# A nanobody against Paraburkholderia serine acetyltransferase

The starting design is a 118-residue nanobody that rests against serine acetyltransferase from Paraburkholderia, using all three complementarity-determining regions (CDRs) and part of its framework. Every structure and binding effect described here is computed; none is measured.

Target sequence: MSLWTRAKLCLIDNPRGSMMVGLYRLAHQASVKKRGLSGFNLIWAVPVLLGYKYLTELVLGYEIPAATKIGQGFRIHHGYGIVINKHAIFGKNVDIRHGVTVGCKMLTDGTQGPSPVIEDDVELGANSVIIGGITIGQGAKIGAAAVVTRDVPPRAVMIGNPARQIR

Starting nanobody sequence: QVQLVESGGGLVQAGGSLRLSCAASGSTSSIHTMGWYRQAPGKQRDFLAVIVSSGRTAYADSVKGRFTISRDNAKNTAYLQMNSLKVEDTAVYYCAAKRAYTGGEYYWGQGTQVTVSS

In silico complex, binder last:
């Protein structure tokens, strides 16, 4: 399936998710410009980032930080209740459903540890929880409500709390 | 077992640059994730940067644009190029690494001191 055909199908079949991704892409651009910018660009980038944060978190009910690195082809389904740590890394063509948490884990000394790495083509089921400096391998499928605290091999299917590989 | 050795720390004037290295040894096959953290006295350990084997990177806001993480997969070595250093960057810098698909265990180095003088 071509990139253009996939983009069209996303817009037609998933307008809310496409809007959420679009908002993220615009805010991400402002986030990049803020980092490397003179004071002039801060005049417009800061209001954009504040508006994005207010709109997404307070009005639309999700947290996908503008600074998070998310590869092309990201798809959001329903989308409310998503909470992503800004230091997480997402590959290409990741699908994510509502209520998903992608977060870091506290280290034994009480400090914040590394964040998850989500490889290409991963599917994150509704209300699943991905916690810690773990890697979710390419093409893995995380079942609804699964709680994943350990690495997941490529193409594995995970369910349950704690998550177990079933395929 | 993976052992990490940081090097390249030291004393540098504000505005200067420093390059840290983290060499991994031991059972280093399939090291997937390498990263840098720092801890100033009396403060929590802060995330700085991470690089995965594919080359994708992420940075903390406090160091974006000033620090660059890179890696040499053949040498199992990660680097942190630190430019435009500030007194606030004074800390012990730690390297961390994780193998792919081994339960999420991270290995930590002993740390290297970076001191930025005004």
């Amino acid at each position: 399936m071509s990139l253009w055909t996939r983009a069209k199908l996303c817009l037609i079949d998933n307008p809310r998710g496409s809007m959420m991704v679009g908002l993220y892409r615009l805010a991400h651009q402002a986030s990049v410009k803020k980092r490397g910018l003179s004071g002039f660009n801060l005049i417009w980038a800061v209001p954009v980032l504040l508006g994005y944060k207010y709109l997404t978190e307070l009005v639309l009910g999700y947290e996908i930080p503008a600074a998070t690195k998310i590869g092309q082809g990201f798809r959001i389904h329903h989308g409310y209740g998503i909470v992503i740590n800004k230091h997480a890394i997402f590959g290409k063509n990741v699908d994510i459903r509502h209520g998903v948490t992608v977060g870091c884990k506290m280290l034994t000394d009480g400090t914040q540890g590394p964040s998850p790495v989500i490889e290409d083509d991963v599917e994150l089921g509704a209300n699943s929880v991905i916690i810690g400096g773990i890697t979710i391998g390419q093409g893995a499928k995380i079942g609804a409500a699964a709680v994943v605290t350990r690495d997941v091999p490529p193409r594995a299917v995970m369910i349950g709390n704690p998550a177990r590989q079933i395929r | 077992q993976v052992q990490l050795v940081e090097s390249g720390g030291g004393l540098v004037q504000a505005g200067g640059s420093l390059r840290l290295s983290c060499a991994a040894s031991g059972s280093t096959s399939s090291i997937h994730t390498m990263g840098w953290y720092r801890q100033a006295p009396g403060k929590q350990r802060d995330f700085l940067a991470v690089i995965v084997s594919s080359g994708r990177t992420a940075y903390a806001d406090s160091v974006k644009g000033r620090f660059t993480i890179s890696r040499d997969n053949a040498k199992n070595t990660a680097y942190l190029q630190m430019n435009s250093l500030k007194v606030e960057d004074t800390a012990v810098y730690y390297c961390a690494a994780k193998r792919a698909y081994t339960g999420g265990e991270y290995y930590w180095g002993q740390g290297t001191q970076v001191t930025v003088s005004s």

Residues are numbered sequentially along each chain, not by an antibody scheme. The site consists mostly of target loops. In CDR3, Lys98 forms a salt bridge with the target's Asp151, Tyr101 lies against the target's Val152, Pro153 and Pro154, and Tyr106 covers its Pro114 and Gly133. In CDR2, Arg56 pairs with the target's Asp120, while His32 of CDR1 hydrogen-bonds to its Glu119. From the framework, Phe47, Asp61 and Trp108 meet the target's His87, Lys86 and Leu107, respectively.

## Lysine in place of Arg56

The predicted effect of lysine in place of Arg56 on binding is negative. The CDR2 arginine lies against the target's Ile89 and Gly91 and forms a salt bridge with Asp120; of these, lysine keeps only Ile89. Elsewhere, the nanobody's Tyr101 gains a hydrogen bond to the target's Glu119, and Lys98 loses touch with the target's Ile134. Since the charge is unchanged, arginine's reach and broad guanidinium group probably matter. The starting design is kept.

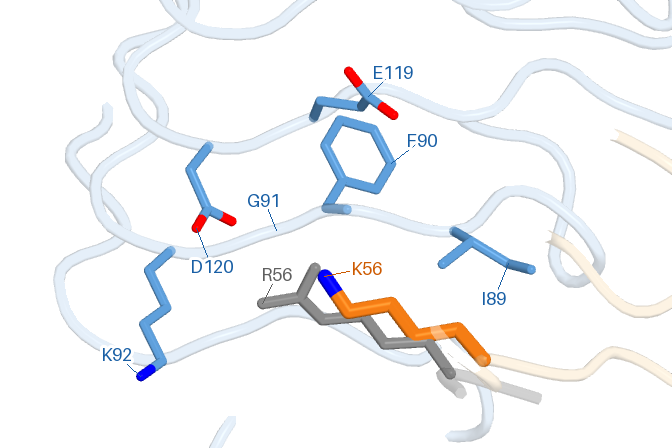
Lysine in place of Arg56 near the target's Ile89, Gly91 and Asp120, with the old side chain gray, the new one orange and target residues blue. Here and below, any dashes link polar atoms that lie close in one sampled model; the text goes by what most predictions agree on, which may be fewer bonds.

## Leucine in place of Gly103 and tryptophan in place of Gly104

In the mutant with leucine in place of Gly103 and tryptophan in place of Gly104, the predicted interaction is greatly weakened. These CDR3 glycines only graze the target, the first at Arg150 and Asp151, the second at Gly133, Ile134 and Asp151. The mutant cannot be placed reliably. Bulky side chains may crowd the loop or restrict its backbone, but their separate effects are unknown. Both glycines stay.

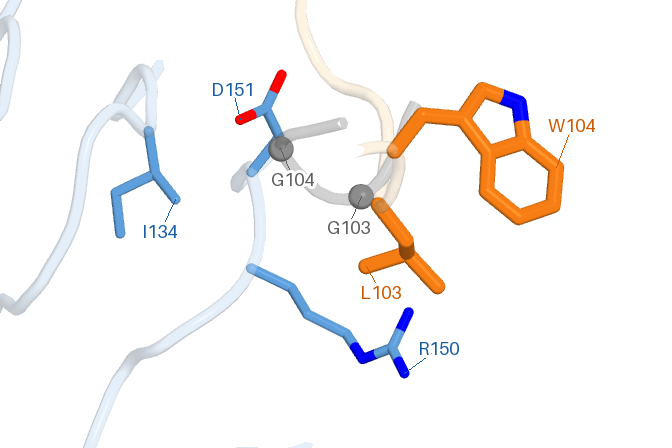
Leucine in place of Gly103 and tryptophan in place of Gly104, laid onto the earlier pose beside the target's Ile134, Arg150 and Asp151.

## Aspartate in place of His32 and isoleucine in place of Lys98

With aspartate in place of His32 and isoleucine in place of Lys98, modelled binding is far weaker than for the best design so far. His32 hydrogen-bonds to the target's Glu119, while Lys98 runs along the target's Gly133 and Ile134, hydrogen-bonds to Thr135 and pairs with Asp151. No dependable pose emerges for the mutant. Aspartate could repel the glutamate, and isoleucine can form no salt bridge, so either might be responsible. Neither is retained.

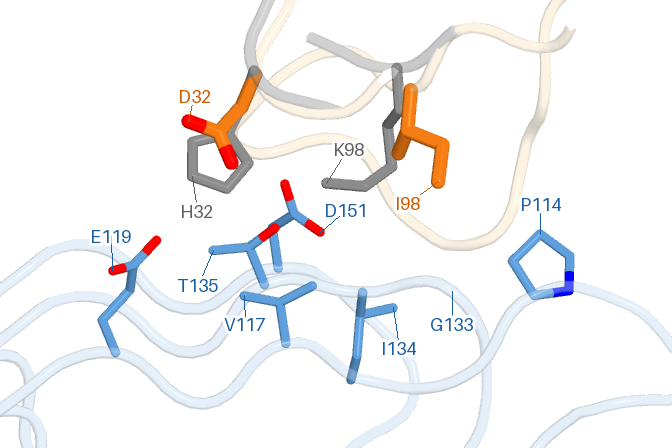
Aspartate in place of His32 and isoleucine in place of Lys98, laid onto the earlier pose near the target's Glu119, Thr135 and Asp151.

## Valine in place of Gly103

With valine in place of Gly103, the nanobody is predicted to bind worse. Its position on the target becomes uncertain, although the glycine only brushes the target's Arg150 and Asp151. This isolated substitution suggests that the loop needs glycine's small size or backbone freedom here, and glycine is kept.

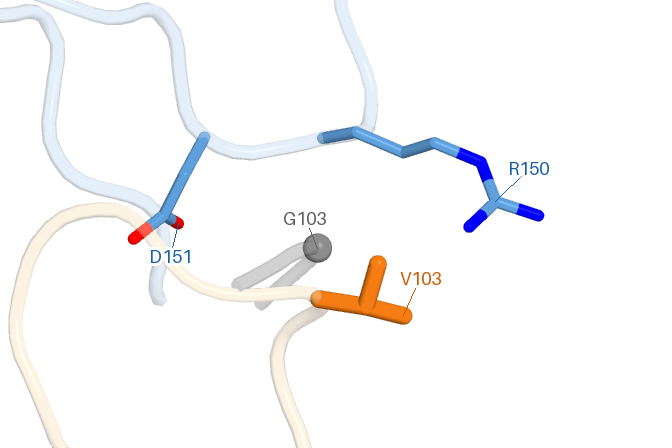
Valine in place of Gly103, beside the target's Arg150 and Asp151.

## Tryptophan in place of Thr57 and methionine in place of Gly103

The computed effect of tryptophan in place of Thr57 and methionine in place of Gly103 is negative. Thr57, in CDR2, hydrogen-bonds to the target's Lys69 through both backbone and side chain, and tryptophan lacks its hydroxyl. The mutant has no trustworthy pose and is set aside. Because it also replaces Gly103, the loss cannot be pinned on tryptophan.

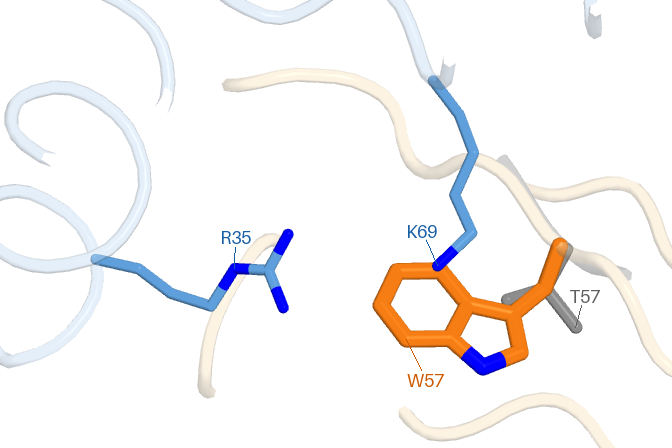
Tryptophan in place of Thr57, near the target's Arg35 and Lys69.

## Serine in place of Thr102 and tryptophan in place of Tyr106

In the mutant with serine in place of Thr102 and tryptophan in place of Tyr106, the predicted interaction is strengthened. Serine preserves threonine's backbone hydrogen bond to the target's Asp151. Tryptophan covers the target's Pro114 and Gly133 as tyrosine does, and adds a hydrogen bond to the Gly133 backbone. An indole suits such a surface, offering a broad face to proline and an NH to a carbonyl. It is the likelier source of the gain, though not tested alone. This becomes the best design so far.

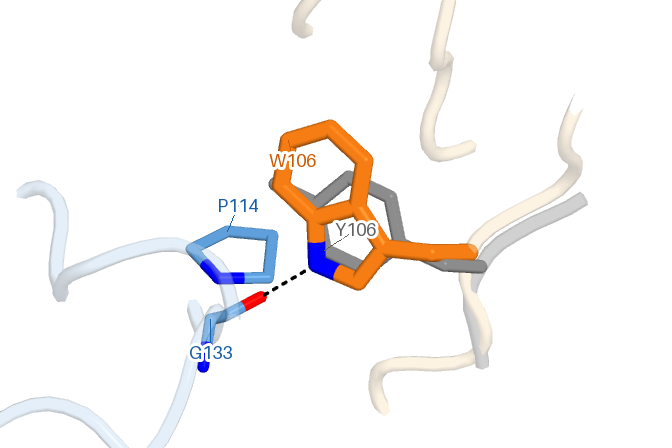
Tryptophan in place of Tyr106, beside the target's Pro114 and Gly133.

## Serine in place of Ala58

With serine in place of Ala58, expected binding is about the same as for the best design so far. Both residues touch the target's Ile89 from CDR2, and serine adds a hydrogen bond to the backbone of the target's His87. That bond may merely repay the cost of taking a hydroxyl out of water. Alanine stays.

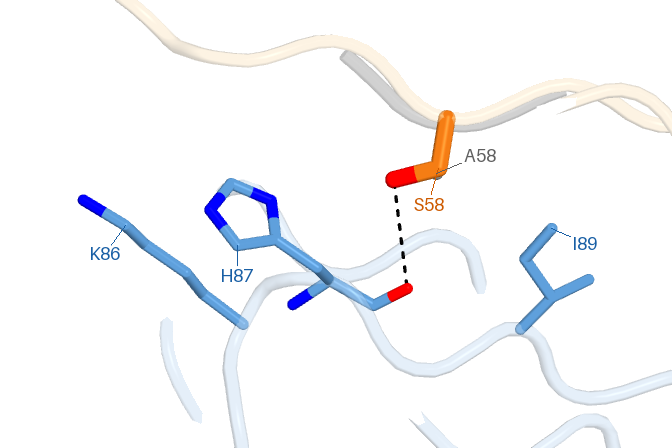
Serine in place of Ala58, near the target's Lys86, His87 and Ile89.

## Glutamate in place of Arg99

As for glutamate in place of Arg99, the nanobody ends up binding better in the prediction. Either residue at this CDR3 position makes only glancing contact with the target's Asp151, so the contacts do not explain the gain. An indirect effect on the loop is possible. Glutamate is carried forward.

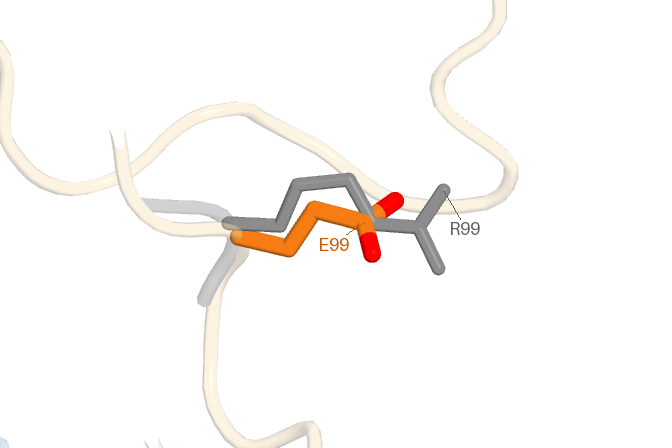
Glutamate in place of Arg99, with no target residue close enough to be drawn.

## Serine in place of His32 and aspartate in place of Arg56

The effect of serine in place of His32 and aspartate in place of Arg56 is predicted to be negative. In the best design so far, His32 lies against the target's Val117 and Thr135 and hydrogen-bonds to Glu119 and Thr135; the shorter serine scarcely reaches Thr135. Aspartate finds a salt bridge with the target's Lys69 but gives up Ile89, Gly91 and Asp120. The nanobody's Tyr101 again bonds to the target's Glu119. The new pairings apparently fail to cover the combined losses, and both substitutions are dropped.

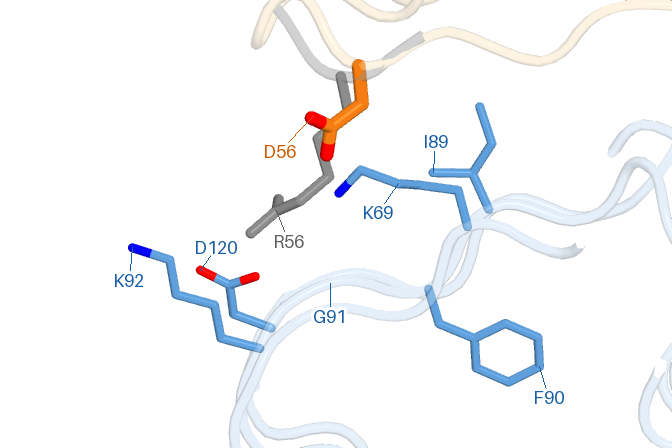
Aspartate in place of Arg56, near the target's Lys69, Ile89, Gly91 and Asp120.

## Valine in place of Thr33 and threonine in place of Ser102

In the mutant with valine in place of Thr33 and threonine in place of Ser102, the modelled interaction is strengthened. Valine, like threonine before it, only skims the target's Val117 and Thr135 from CDR1. Position 102 regains its original residue and keeps its backbone bond to the target's Asp151. The unchanged contacts leave the gain unexplained, and neither substitution can take sole credit. Both are carried forward.

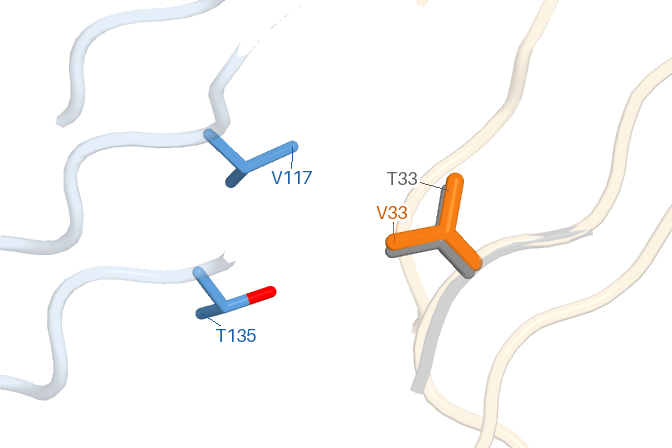
Valine in place of Thr33, near the target's Val117 and Thr135.

## Isoleucine in place of Arg56 and serine in place of Gly104

With isoleucine in place of Arg56 and serine in place of Gly104, predicted binding is far weaker than for the best design so far. Isoleucine holds the target's Ile89 but loses Gly91 and the Asp120 salt bridge, while serine lightly touches the target's Ile134 and Thr149.

The nanobody's Lys98 loses its hydrogen bond to the target's Thr135, and Tyr101 leaves the target's Val152. Tyr37, Tyr101 and Gly103 gain contacts with the target's Pro114, Glu119 and Asp151, respectively. A lost salt bridge and a disturbed CDR3 may both contribute. The mutant is discarded.

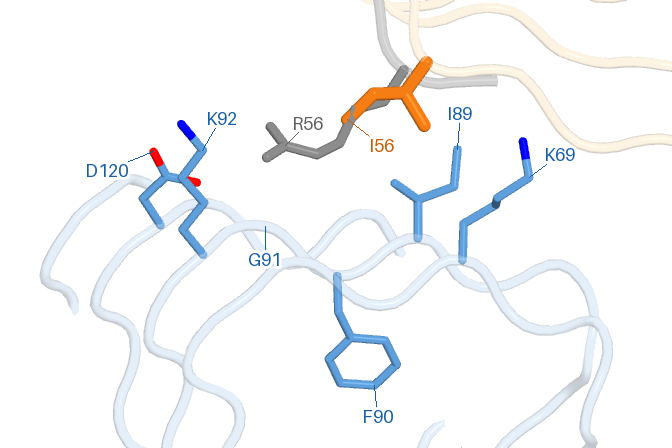
Isoleucine in place of Arg56, near the target's Ile89, Gly91 and Asp120.

## Serine in place of Trp106

As for serine in place of Trp106, the nanobody is expected to bind far worse. Serine is too small to reproduce the indole's cover of the target's Pro114 and Gly133, and the mutant has no reliable placement. Together with the serviceable tyrosine of the starting design, this suggests a need for a large aromatic ring. Tryptophan stays.

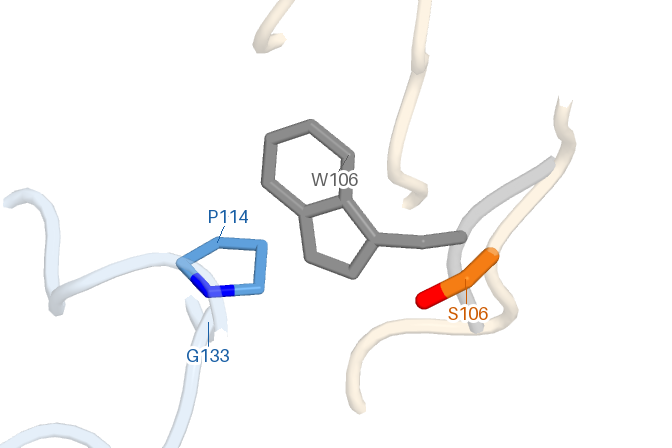
Serine in place of Trp106, laid onto the earlier pose beside the target's Pro114 and Gly133.

## Serine in place of Ala58, with Val33 and Glu99 present

The computed effect of serine in place of Ala58 is neutral in this background too. Alanine now touches the target's His87 as well as Ile89. Serine keeps Ile89 and trades the packing on His87 for a hydrogen bond, apparently an even exchange. Alanine is retained.

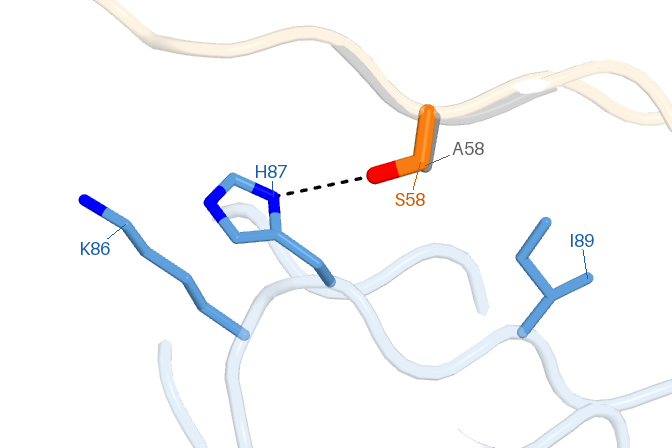
Serine in place of Ala58, beside the target's His87 and Ile89.

## Aspartate in place of Thr28 and serine in place of Ala58

In the mutant with aspartate in place of Thr28 and serine in place of Ala58, the predicted interaction is preserved. Position 28, in CDR1, has no lasting contact with the target either way. Serine keeps alanine's packing on the target's His87 and Ile89 and hydrogen-bonds to His87. The nanobody's Tyr37 also gains contact with the target's Pro114, and the Gly104 backbone bonds to the target's Asp151. These additions bring no clear benefit, and neither substitution is adopted.

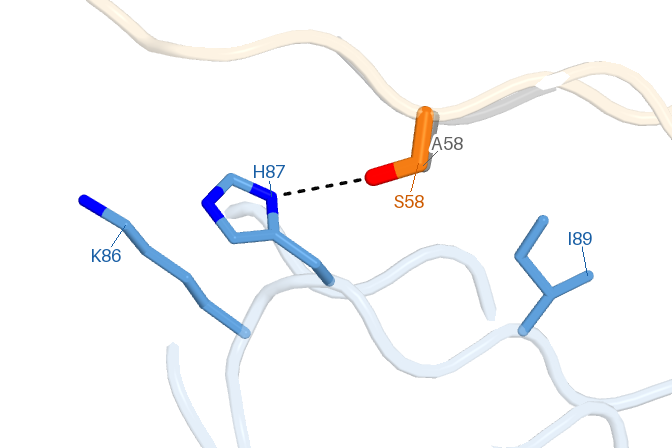
Serine in place of Ala58, with the target's Lys86, His87 and Ile89.

## Lysine in place of Ala100

With lysine in place of Ala100, modelled binding is about the same as for the best design so far. Like alanine, this CDR3 lysine hardly meets the target's Asp151, and it forms no salt bridge. The nanobody's Gly104 gains a backbone bond to that aspartate, while Tyr101 loses the target's Val152. The added charge seems to find no partner, and alanine stays.

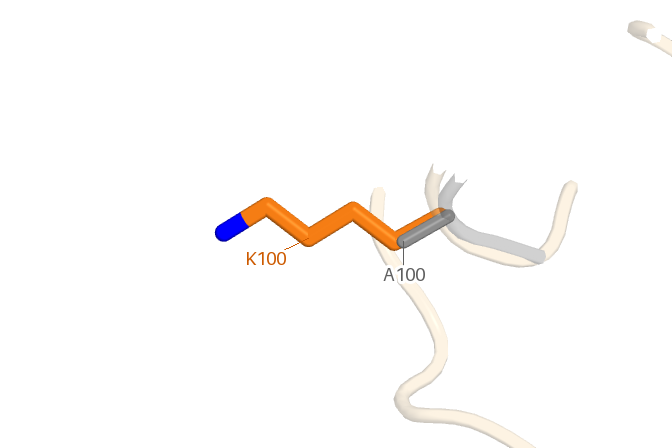
Lysine in place of Ala100, with no target residue near enough to be shown.

## The resulting design and the target's preferences

The best design overall carries valine in place of Thr33, glutamate in place of Arg99 and tryptophan in place of Tyr106. It is predicted to bind far better than the starting design, with a confidently modelled interface.

Final nanobody sequence: QVQLVESGGGLVQAGGSLRLSCAASGSTSSIHVMGWYRQAPGKQRDFLAVIVSSGRTAYADSVKGRFTISRDNAKNTAYLQMNSLKVEDTAVYYCAAKEAYTGGEWYWGQGTQVTVSS

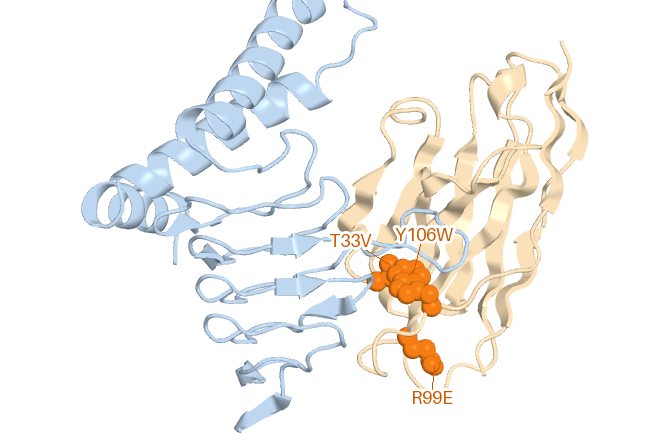
The whole final complex, with the target pale blue, the nanobody pale orange and side chains that differ from the start as orange spheres.

The predictions favor a large aromatic residue at nanobody position 106, best of those tried tryptophan, over the target's Pro114 and Gly133. They favor arginine at 56, since every replacement loses the target's Asp120 and Gly91. His32 and Lys98 appear worth keeping as partners for the target's Glu119, Thr135 and Asp151, although neither is changed alone. Tyr101 and the framework contacts persist but are not tested by substitution.

At the margins, the predictions favor glutamate over arginine at 99 and, less certainly, valine at 33, for reasons the contacts do not reveal. Positions 28, 58 and 100 tolerate the substitutions tried. The changes to avoid are shrinking position 106, replacing Arg56 even with lysine, and adding a side chain at Gly103 or, on weaker evidence, Gly104.